Designing a minibinder against hydrogenase expression protein HupH

Target, HupH from Pseudomonadota: MSDSGVDALRSCLDIPVIGPGQTSMLCAMMMGNKFSIITMWKSWFHLYDKNIKNLGIKDKVASIRSINVKPDNQSLLAGKEEEIFPLLLKAAQSAVENDGADVIILGSTTMHQSHAYLTKNLNVPVINPGPLTYKMAETMIDAGLAHSKNAYPGSPVPKYDLFGAMMDAARKADR

Starting binder: SELEKFLEKIRESTKDNPILRLELLVFLYLKTKDEEDRRQIYRQIIKAIIDVSDFEEQIEYLLENN

Modelled complex:
């Protein structure tokens, strides 16, 4: 959800490059007035805060809520949905009722399995960042959109420098 | 198609390294001239960007526990 590497790719490619963090937040502002992010783990909050600051949209964020269940990929995928989905629903309901959210964003693309459950049990839009990003990318290229060369100047540097920048971003996360 | 088979080989060989997968896909895109093939590779690039996001979340979790 931090969209690491997207800016570098926009400077090197002639096609739309978008990530799930920015895409979901911008879409939420088209679907409603204030959004909340519902996530699994509170340590991921700084990934969202980075995008919120960069977009200048703090006033559009109602809250960021976590159920603080360890993101165990094997356990989460291995049928703990019945335990986890009600916790996500409770957090989302509280965001709507107490925080003023009228749109819910799932805080990780790995939470995609909860989307149908939350959509069925809530009366506000629920954004699934992965599928949305994929569909939006298709729409942007079909609409003939390209990134501004003023915002993302083309680099005369070989593509290996792009790779180096992306590896540095990953190494920072590894620290 | 031959492209689809090659893309599957890239996915299998980089299953645990989405950053490397993204690099290979970008390299392949820049070398490909056929527009239909470029569109197929583009779809894989967007999916790989999403997978890098998931990978970063895993790294952030691990860093907190160290």
């Amino acid at each position: 959800m931090s969209d690491s590497g997207v800016d570098a790719l926009r400077s090197c490619l002639d096609i739309p490059v978008i990530g799930p963090g920015q895409t979901s937040m911008l879409c939420a502002m088209m679907m409603g007035n204030k959004f909340s992010i519902i996530t699994m783990w509170k340590s991921w909050f700084h990934l969202y805060d980075k995008n919120i600051k960069n977009l200048g949209i703090k006033d559009k964020v109602a809250s960021i809520r976590s159920i603080n269940v360890k993101p165990d990929n094997q356990s989460l995928l291995a049928g703990k949905e019945e335990e986890i989905f009600p916790l996500l629903l409770k957090a989302a309901q509280s965001a709507v009722e107490n925080d003023g959210a009228d749109v819910i964003i799932l805080g990780s693309t790995t939470m995609h399995q909860s989307h149908a459950y939350l959509t069925k049990n809530l009366n506000v839009p629920v954004i699934n960042p992965g599928p949305l990003t994929y569909k939006m990318a298709e729409t942007m290229i079909d609409a003939g959109l390209a990134h501004s060369k003023n915002a993302y100047p083309g680099s005369p540097v070989p593509k290996y420098d792009l790779f180096g920048a992306m590896m540095d971003a990953a190494r920072k996360a590894d620290r | 198609s031959e492209l689809e088979k090659f893309l599957e080989k890239i996915r299998e060989s980089t299953k645990d390294n989405p950053i490397l997968r993204l690099e290979l896909l970008v390299f392949l895109y820049l070398k490909t001239k056929d527009e239909e093939d470029r569109r197929q590779i583009y779809r894989q690039i967007i999916k790989a960007i999403i997978d890098v996001s998931d990978f970063e979340e895993q790294i952030e979790y691990l860093l907190e526990n160290n």

All structures and binding effects here were predicted by computation, and none was measured.

1. Glu56Thr replaced a glutamate in binder helix 3 that hydrogen-bonded to target Ser2 and Ser4. The variant showed essentially unchanged predicted binding, so the starting design remained the incumbent, the best design so far. Threonine touched Ser2 without either bond, suggesting that the bonds were dispensable or offset by new contacts at binder Tyr42 and Ser53.

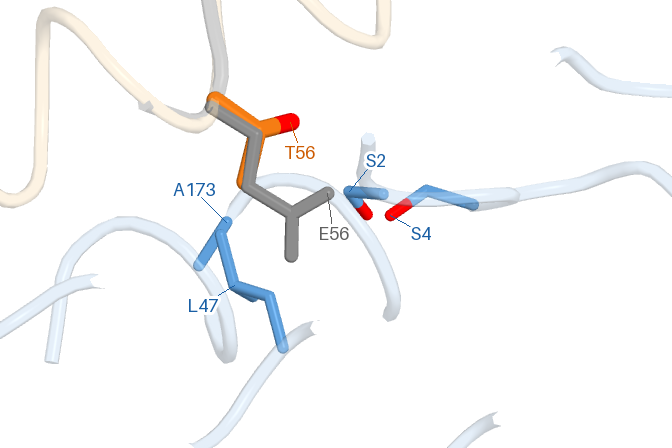
Glu56Thr near target Ser2 and Ser4, with the old side chain gray, the new one orange and target residues blue. Here and below, any dashes link polar atoms that lie close in one sampled model; the text goes by what most predictions agree on, which may be fewer bonds.

2. Phe27Ile, Ile50Lys and Glu56Trp came together. In helix 2, Phe27 had touched target Lys159; in helix 3, Ile50 had rested against target Thr109, Gly130 and Thr133, and Glu56 had bonded to the two serines. Binding was expected to fall far below the incumbent's. No reliable complex emerged. Burying a charge at position 50 may have been costly, though that replacement was not isolated.

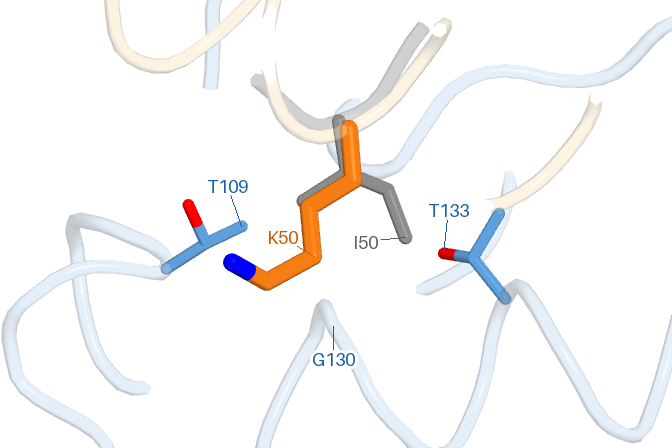
Ile50Lys with target Thr109, Gly130 and Thr133.

3. Phe27Trp, Glu57Phe and Gln58Leu followed. Phe27 had touched target Lys159. In helix 3, Glu57 had lain against target Trp44 and hydrogen-bonded to Met1 and Ser108, while Gln58 grazed target Asn73. Predicted binding was little affected. Phe57 met target Met1, Ser2, Trp44, Leu47 and Tyr48, Leu58 touched Asn73, and Trp27 brushed Met167. Nonpolar contact may have compensated for lost hydrogen bonds.

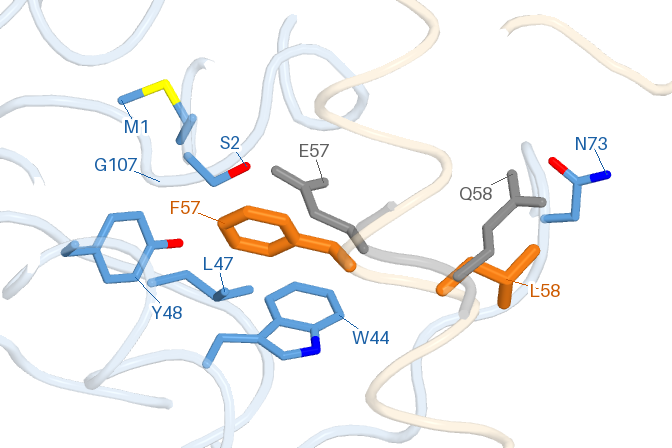
Glu57Phe and Gln58Leu with target Met1, Trp44, Leu47, Tyr48 and Asn73.

4. Ile59Gln altered a helix 3 residue with no lasting target contact. Predicted binding came out about equal to the incumbent's. Glutamine made no lasting contact either, which probably explained the tolerance.

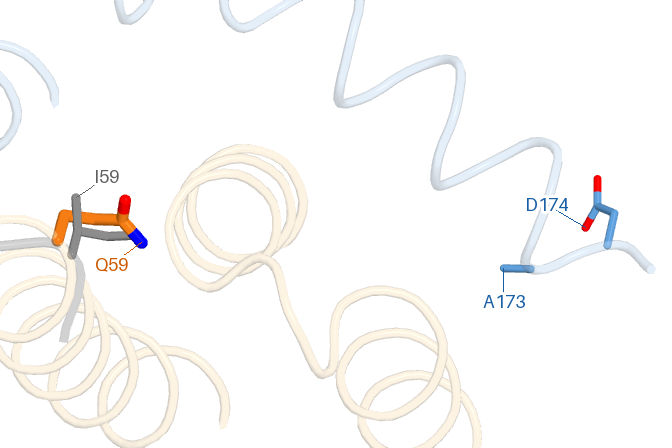
Ile59Gln with target Ala173 and Asp174.

5. Tyr42Leu, Tyr61Trp and Glu64Arg all fell in helix 3. Tyr42 had nestled against target Ile15, Ala137 and Ile141, hydrogen-bonding to the backbones of Pro16 and Ala137. Tyr61 had touched target Trp41, Lys70 and Pro71, and Glu64 had bonded to target Trp41 and Ser43. The variant showed greatly reduced predicted binding. Its placement was too uncertain to reveal which replacement mattered.

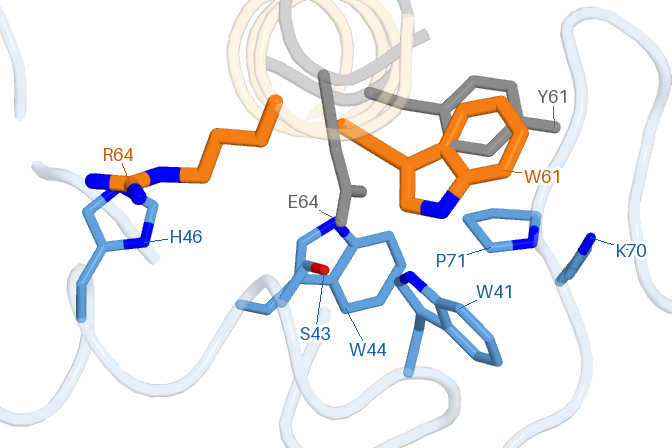
Tyr61Trp and Glu64Arg with target Trp41, Ser43, Lys70 and Pro71.

6. Val26Phe, in helix 2, accompanied Ser53Met and Leu63Asp, in helix 3. Val26 had touched target Leu9, Ser53 had bonded to the backbone of target Met1, and Leu63 had no regular partner. Binding was expected to decrease sharply, and the binder found no convincing position. Enlarging two small interface residues may have crowded the target.

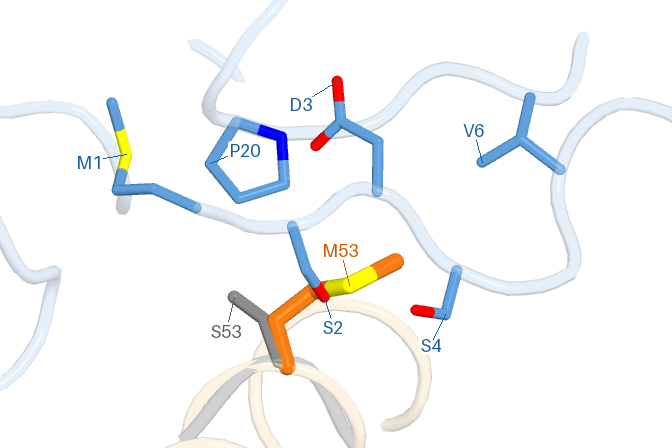
Ser53Met with target Met1, Ser2, Val6 and Pro20.

7. Tyr42Leu alone removed the ring lying among target Ile15, Ala137 and Ile141, along with its hydrogen bonds. Predicted binding suffered, and no dependable pose was obtained. Leucine, shorter and branched, perhaps filled this nonpolar site less well than a flat ring. It may therefore have contributed to the decline in variant 5.

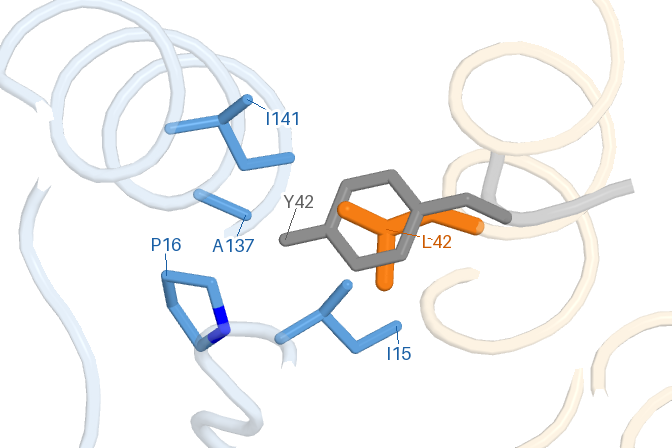
Tyr42Leu with target Ile15, Pro16, Ala137 and Ile141.

8. Gln58Tyr replaced the glutamine that grazed target Asn73. Modelled binding came out about level with the incumbent's. Tyrosine leaned on Asn73, as leucine had, suggesting that extra contact there was worth little.

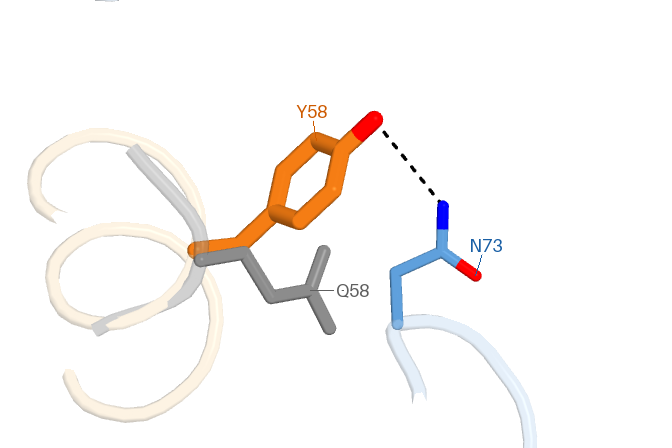
Gln58Tyr beside target Asn73.

9. Glu57Met replaced the glutamate that lay against target Trp44 and bonded to Met1 and Ser108. The variant showed improved predicted binding and became the incumbent. Methionine touched target Met1, Trp44, Leu47 and Ser108 and preserved the backbone hydrogen bond to Trp44, while binder Asp54 gained a bond to the backbone of target Thr109. A flexible, uncharged chain probably suited these largely nonpolar surroundings. The bulkier phenylalanine had brought no gain, although it came with other replacements.

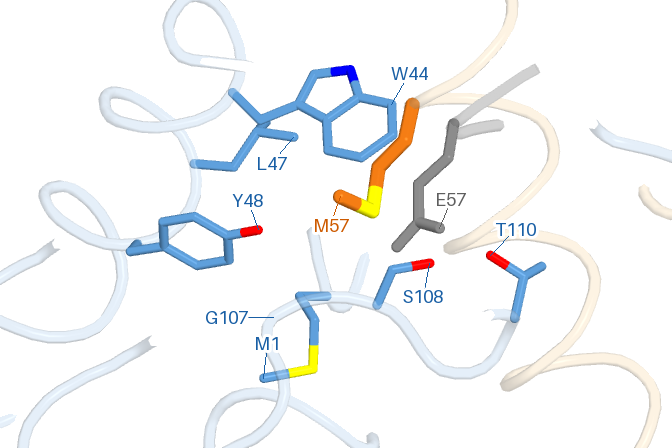
Glu57Met with target Met1, Trp44, Leu47 and Ser108.

10. Leu28Phe, Ile50Phe and Glu56Asp were combined. Leu28, in helix 2, had no steady target contact, Ile50 had sat against target Thr109, Gly130 and Thr133, and Glu56 had bonded to target Ser2 and Ser4. Binding was expected to drop steeply, and no trustworthy complex formed. Both variants that replaced Ile50 fared badly, hinting at a snug site without proving it.

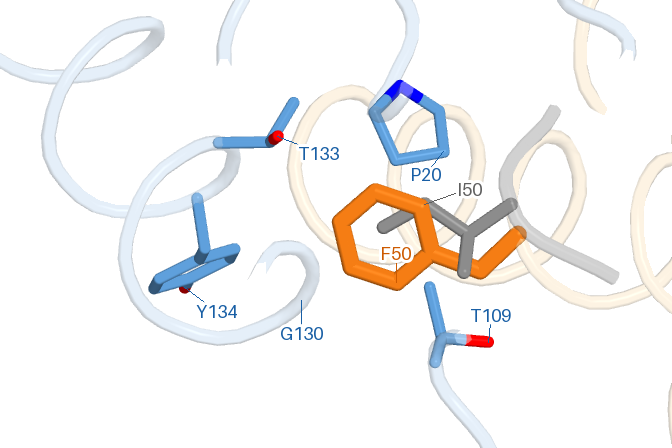
Ile50Phe with target Thr109, Gly130, Thr133 and Tyr134.

11. Tyr42Phe removed only the hydroxyl that bonded to the backbones of target Pro16 and Ala137. Predicted binding improved, and the new incumbent carried both Met57 and Phe42. The ring still contacted target Ile15, Pro16, Ala137 and Ile141. Taken with the leucine result, this suggested that the ring mattered, whereas the hydroxyl's bonds did not repay the cost of shedding its water.

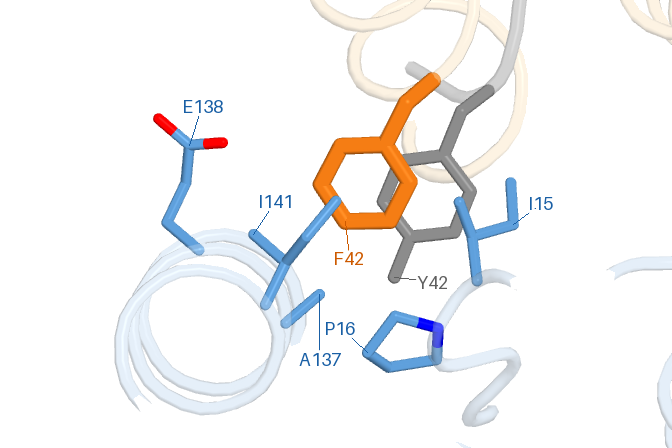
Tyr42Phe with target Ile15, Pro16, Ala137 and Ile141.

12. Arg43Lys, Ile45Thr and Asp54Glu altered helix 3. Arg43 had lain against target Tyr134 and formed a salt bridge with Glu138, Ile45 had skimmed target Ile15, and Asp54 had bonded to target Thr109 and touched Thr110. Predicted binding came out much weaker than the incumbent's. Lys43 kept the bridge and Glu54 added a bond to target Ser108, but Thr45 lost contact. Binder Val26 also left target Leu9, and binder Tyr29 lost its packing on target Leu13 and Asp14. These conservative replacements may together have shifted helix 2.

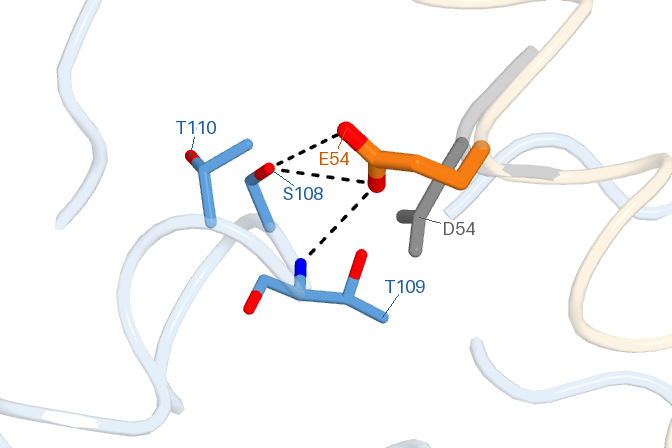
Asp54Glu with target Ser108, Thr109 and Thr110.

13. Glu23Leu replaced a helix 2 residue resting on target Phe163. The variant showed about the same predicted binding and was not retained. Leucine met target Met166 and Met167 instead, apparently trading one contact for others of similar value.

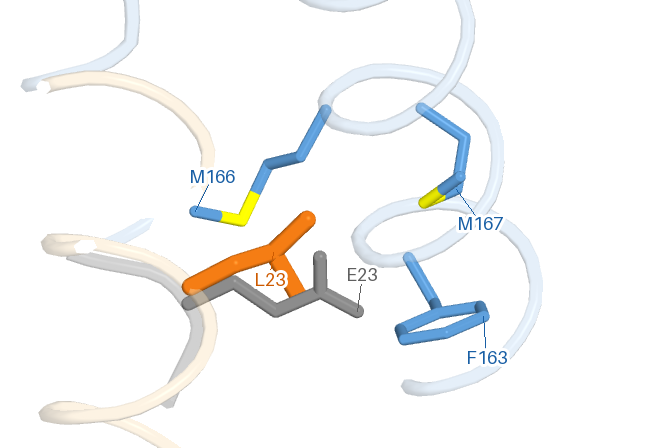
Glu23Leu with target Phe163, Met166 and Met167.

14. Arg38Lys changed the helix 3 residue that formed a salt bridge with target Asp14. Binding was expected to stay level with the incumbent's. Lysine preserved the bridge, so either positive side chain seemed adequate, even though binder Asp54 lost its bond to the backbone of target Thr109.

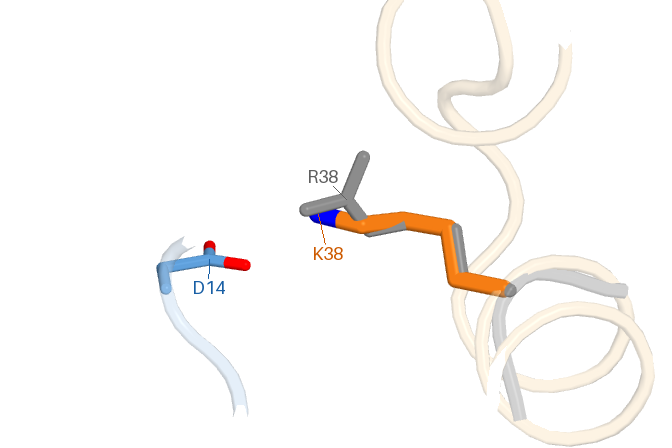
Arg38Lys beside target Asp14.

15. Phe27Trp, Glu56Asp and Ile59Leu came next. Phe27 had only brushed target Lys159, Glu56 had bonded to target Ser2 and Ser4, and Ile59 had no steady partner. Predicted binding was essentially unaffected. Trp27 spread across target Tyr160, Phe163, Gly164 and Met167, Asp56 kept both bonds, and Leu59 stayed clear. The contacts did not explain why this broader packing brought no gain.

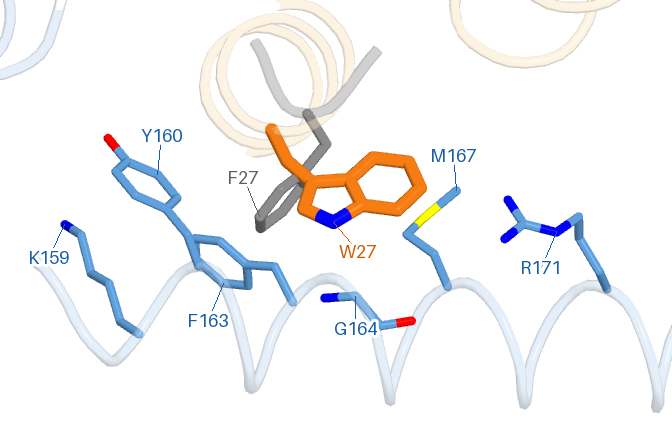
Phe27Trp with target Lys159, Tyr160, Phe163, Gly164 and Met167.

16. Glu23Leu returned with Lys47Leu and Glu60Ile, both in helix 3. Glu23 had touched target Phe163, Lys47 had lain against target Tyr134, and Glu60 had hydrogen-bonded to target His46. Predicted binding came out stronger, and all three passed into the new incumbent. Binder Leu23 met target Met166, binder Leu47 stayed against Tyr134, and Ile60 reached target Trp44 and Leu47. Exchanging charges for nonpolar chains probably suited these hydrophobic partners. Since Glu23Leu alone had been neutral, the gain likely involved position 47 or 60, but neither was isolated.

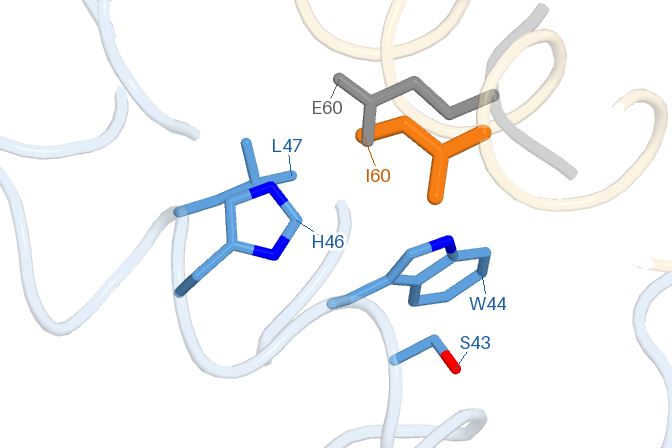
Glu60Ile with target Ser43, Trp44, His46 and Leu47.

17. Ile19Val shortened a helix 2 residue lacking regular target contact. The variant showed roughly unchanged predicted binding. Valine also stayed away from the target, so the missing carbon presumably mattered little.

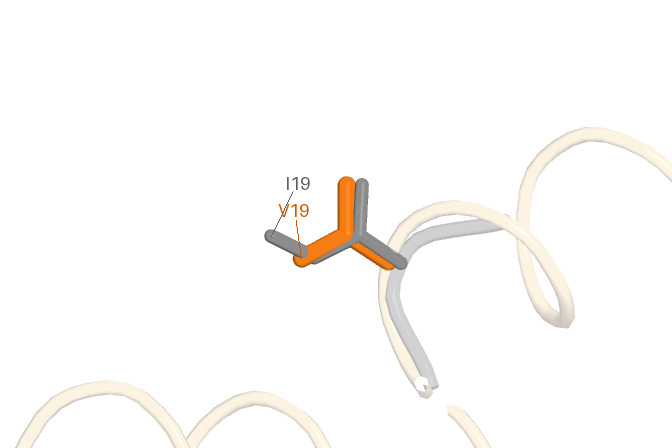
Ile19Val, with no target residue close enough to draw.

18. Phe27Glu, Phe42Trp and Met57Lys were introduced together. Phe27 had touched target Phe163 and Met167, Phe42 the site around target Ile15 and Ala137, and Met57 target Met1, Trp44 and Ser108. Binding was expected to decrease relative to the incumbent. Glu27 retained only Phe163, Trp42 reached target Glu138 and bonded to the backbone of Pro16, and Lys57 added target Tyr48 and a bond to the backbone of Gly107. Binder Val26, Tyr29 and Arg43 each lost some packing. Charges on nonpolar patches or an oversized ring could have been responsible.

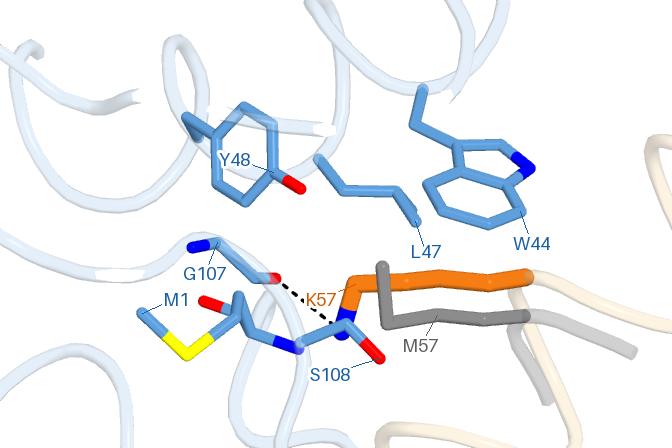
Met57Lys with target Met1, Trp44, Tyr48, Gly107 and Ser108.

Variant 16 was the best overall, with predicted binding far better than the starting design's and a confidently modelled interface. It carried Glu23Leu, Tyr42Phe, Lys47Leu, Glu57Met and Glu60Ile.

Final binder: SELEKFLEKIRESTKDNPILRLLLLVFLYLKTKDEEDRRQIFRQIILAIIDVSDFEMQIIYLLENN

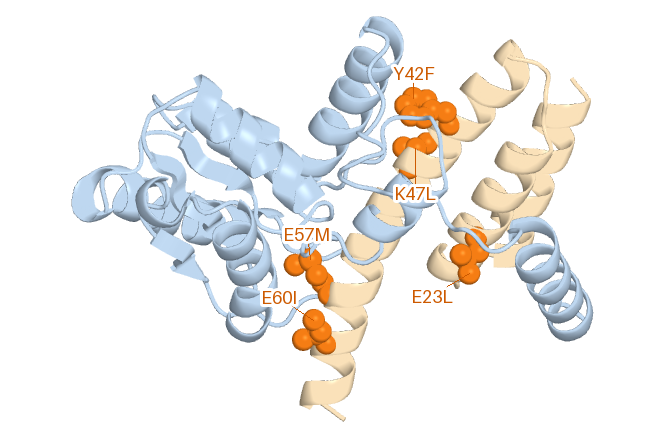
The final complex, with the target pale blue, the binder pale orange and side chains that differ from the start as orange spheres.

The predictions favored well-fitted nonpolar side chains along binder helix 3. The clearest evidence was for phenylalanine at 42, against target Ile15, Pro16, Ala137 and Ile141, and methionine at 57, beside target Met1 and Trp44. Leucine at 47 by target Tyr134 and isoleucine at 60 by target Trp44 were supported only as part of a group. Binder Ile46 and Ile50 covered the surface around target Thr133, while Leu22, Val26, Tyr29 and Leu30 of helix 2 covered target Leu9, Leu13 and Ile15.

The favored design also kept polar partners: a positive charge at 38 for target Asp14, arginines at 39 and 43 for target Glu138 and Asp142, and aspartate at 54 for target Thr109. Binder Tyr61 and Glu64 met target Trp41. Positions 19, 23, 56, 58 and 59 tolerated change.

The predictions argued against leucine at 42. Less certainly, because the replacements came in groups, they disfavored charge or bulk at 50, larger residues at 26 and 53, tryptophan at 42, and charge at 27 or 57. Additional contacts or hydrogen bonds alone did not reliably improve predicted binding.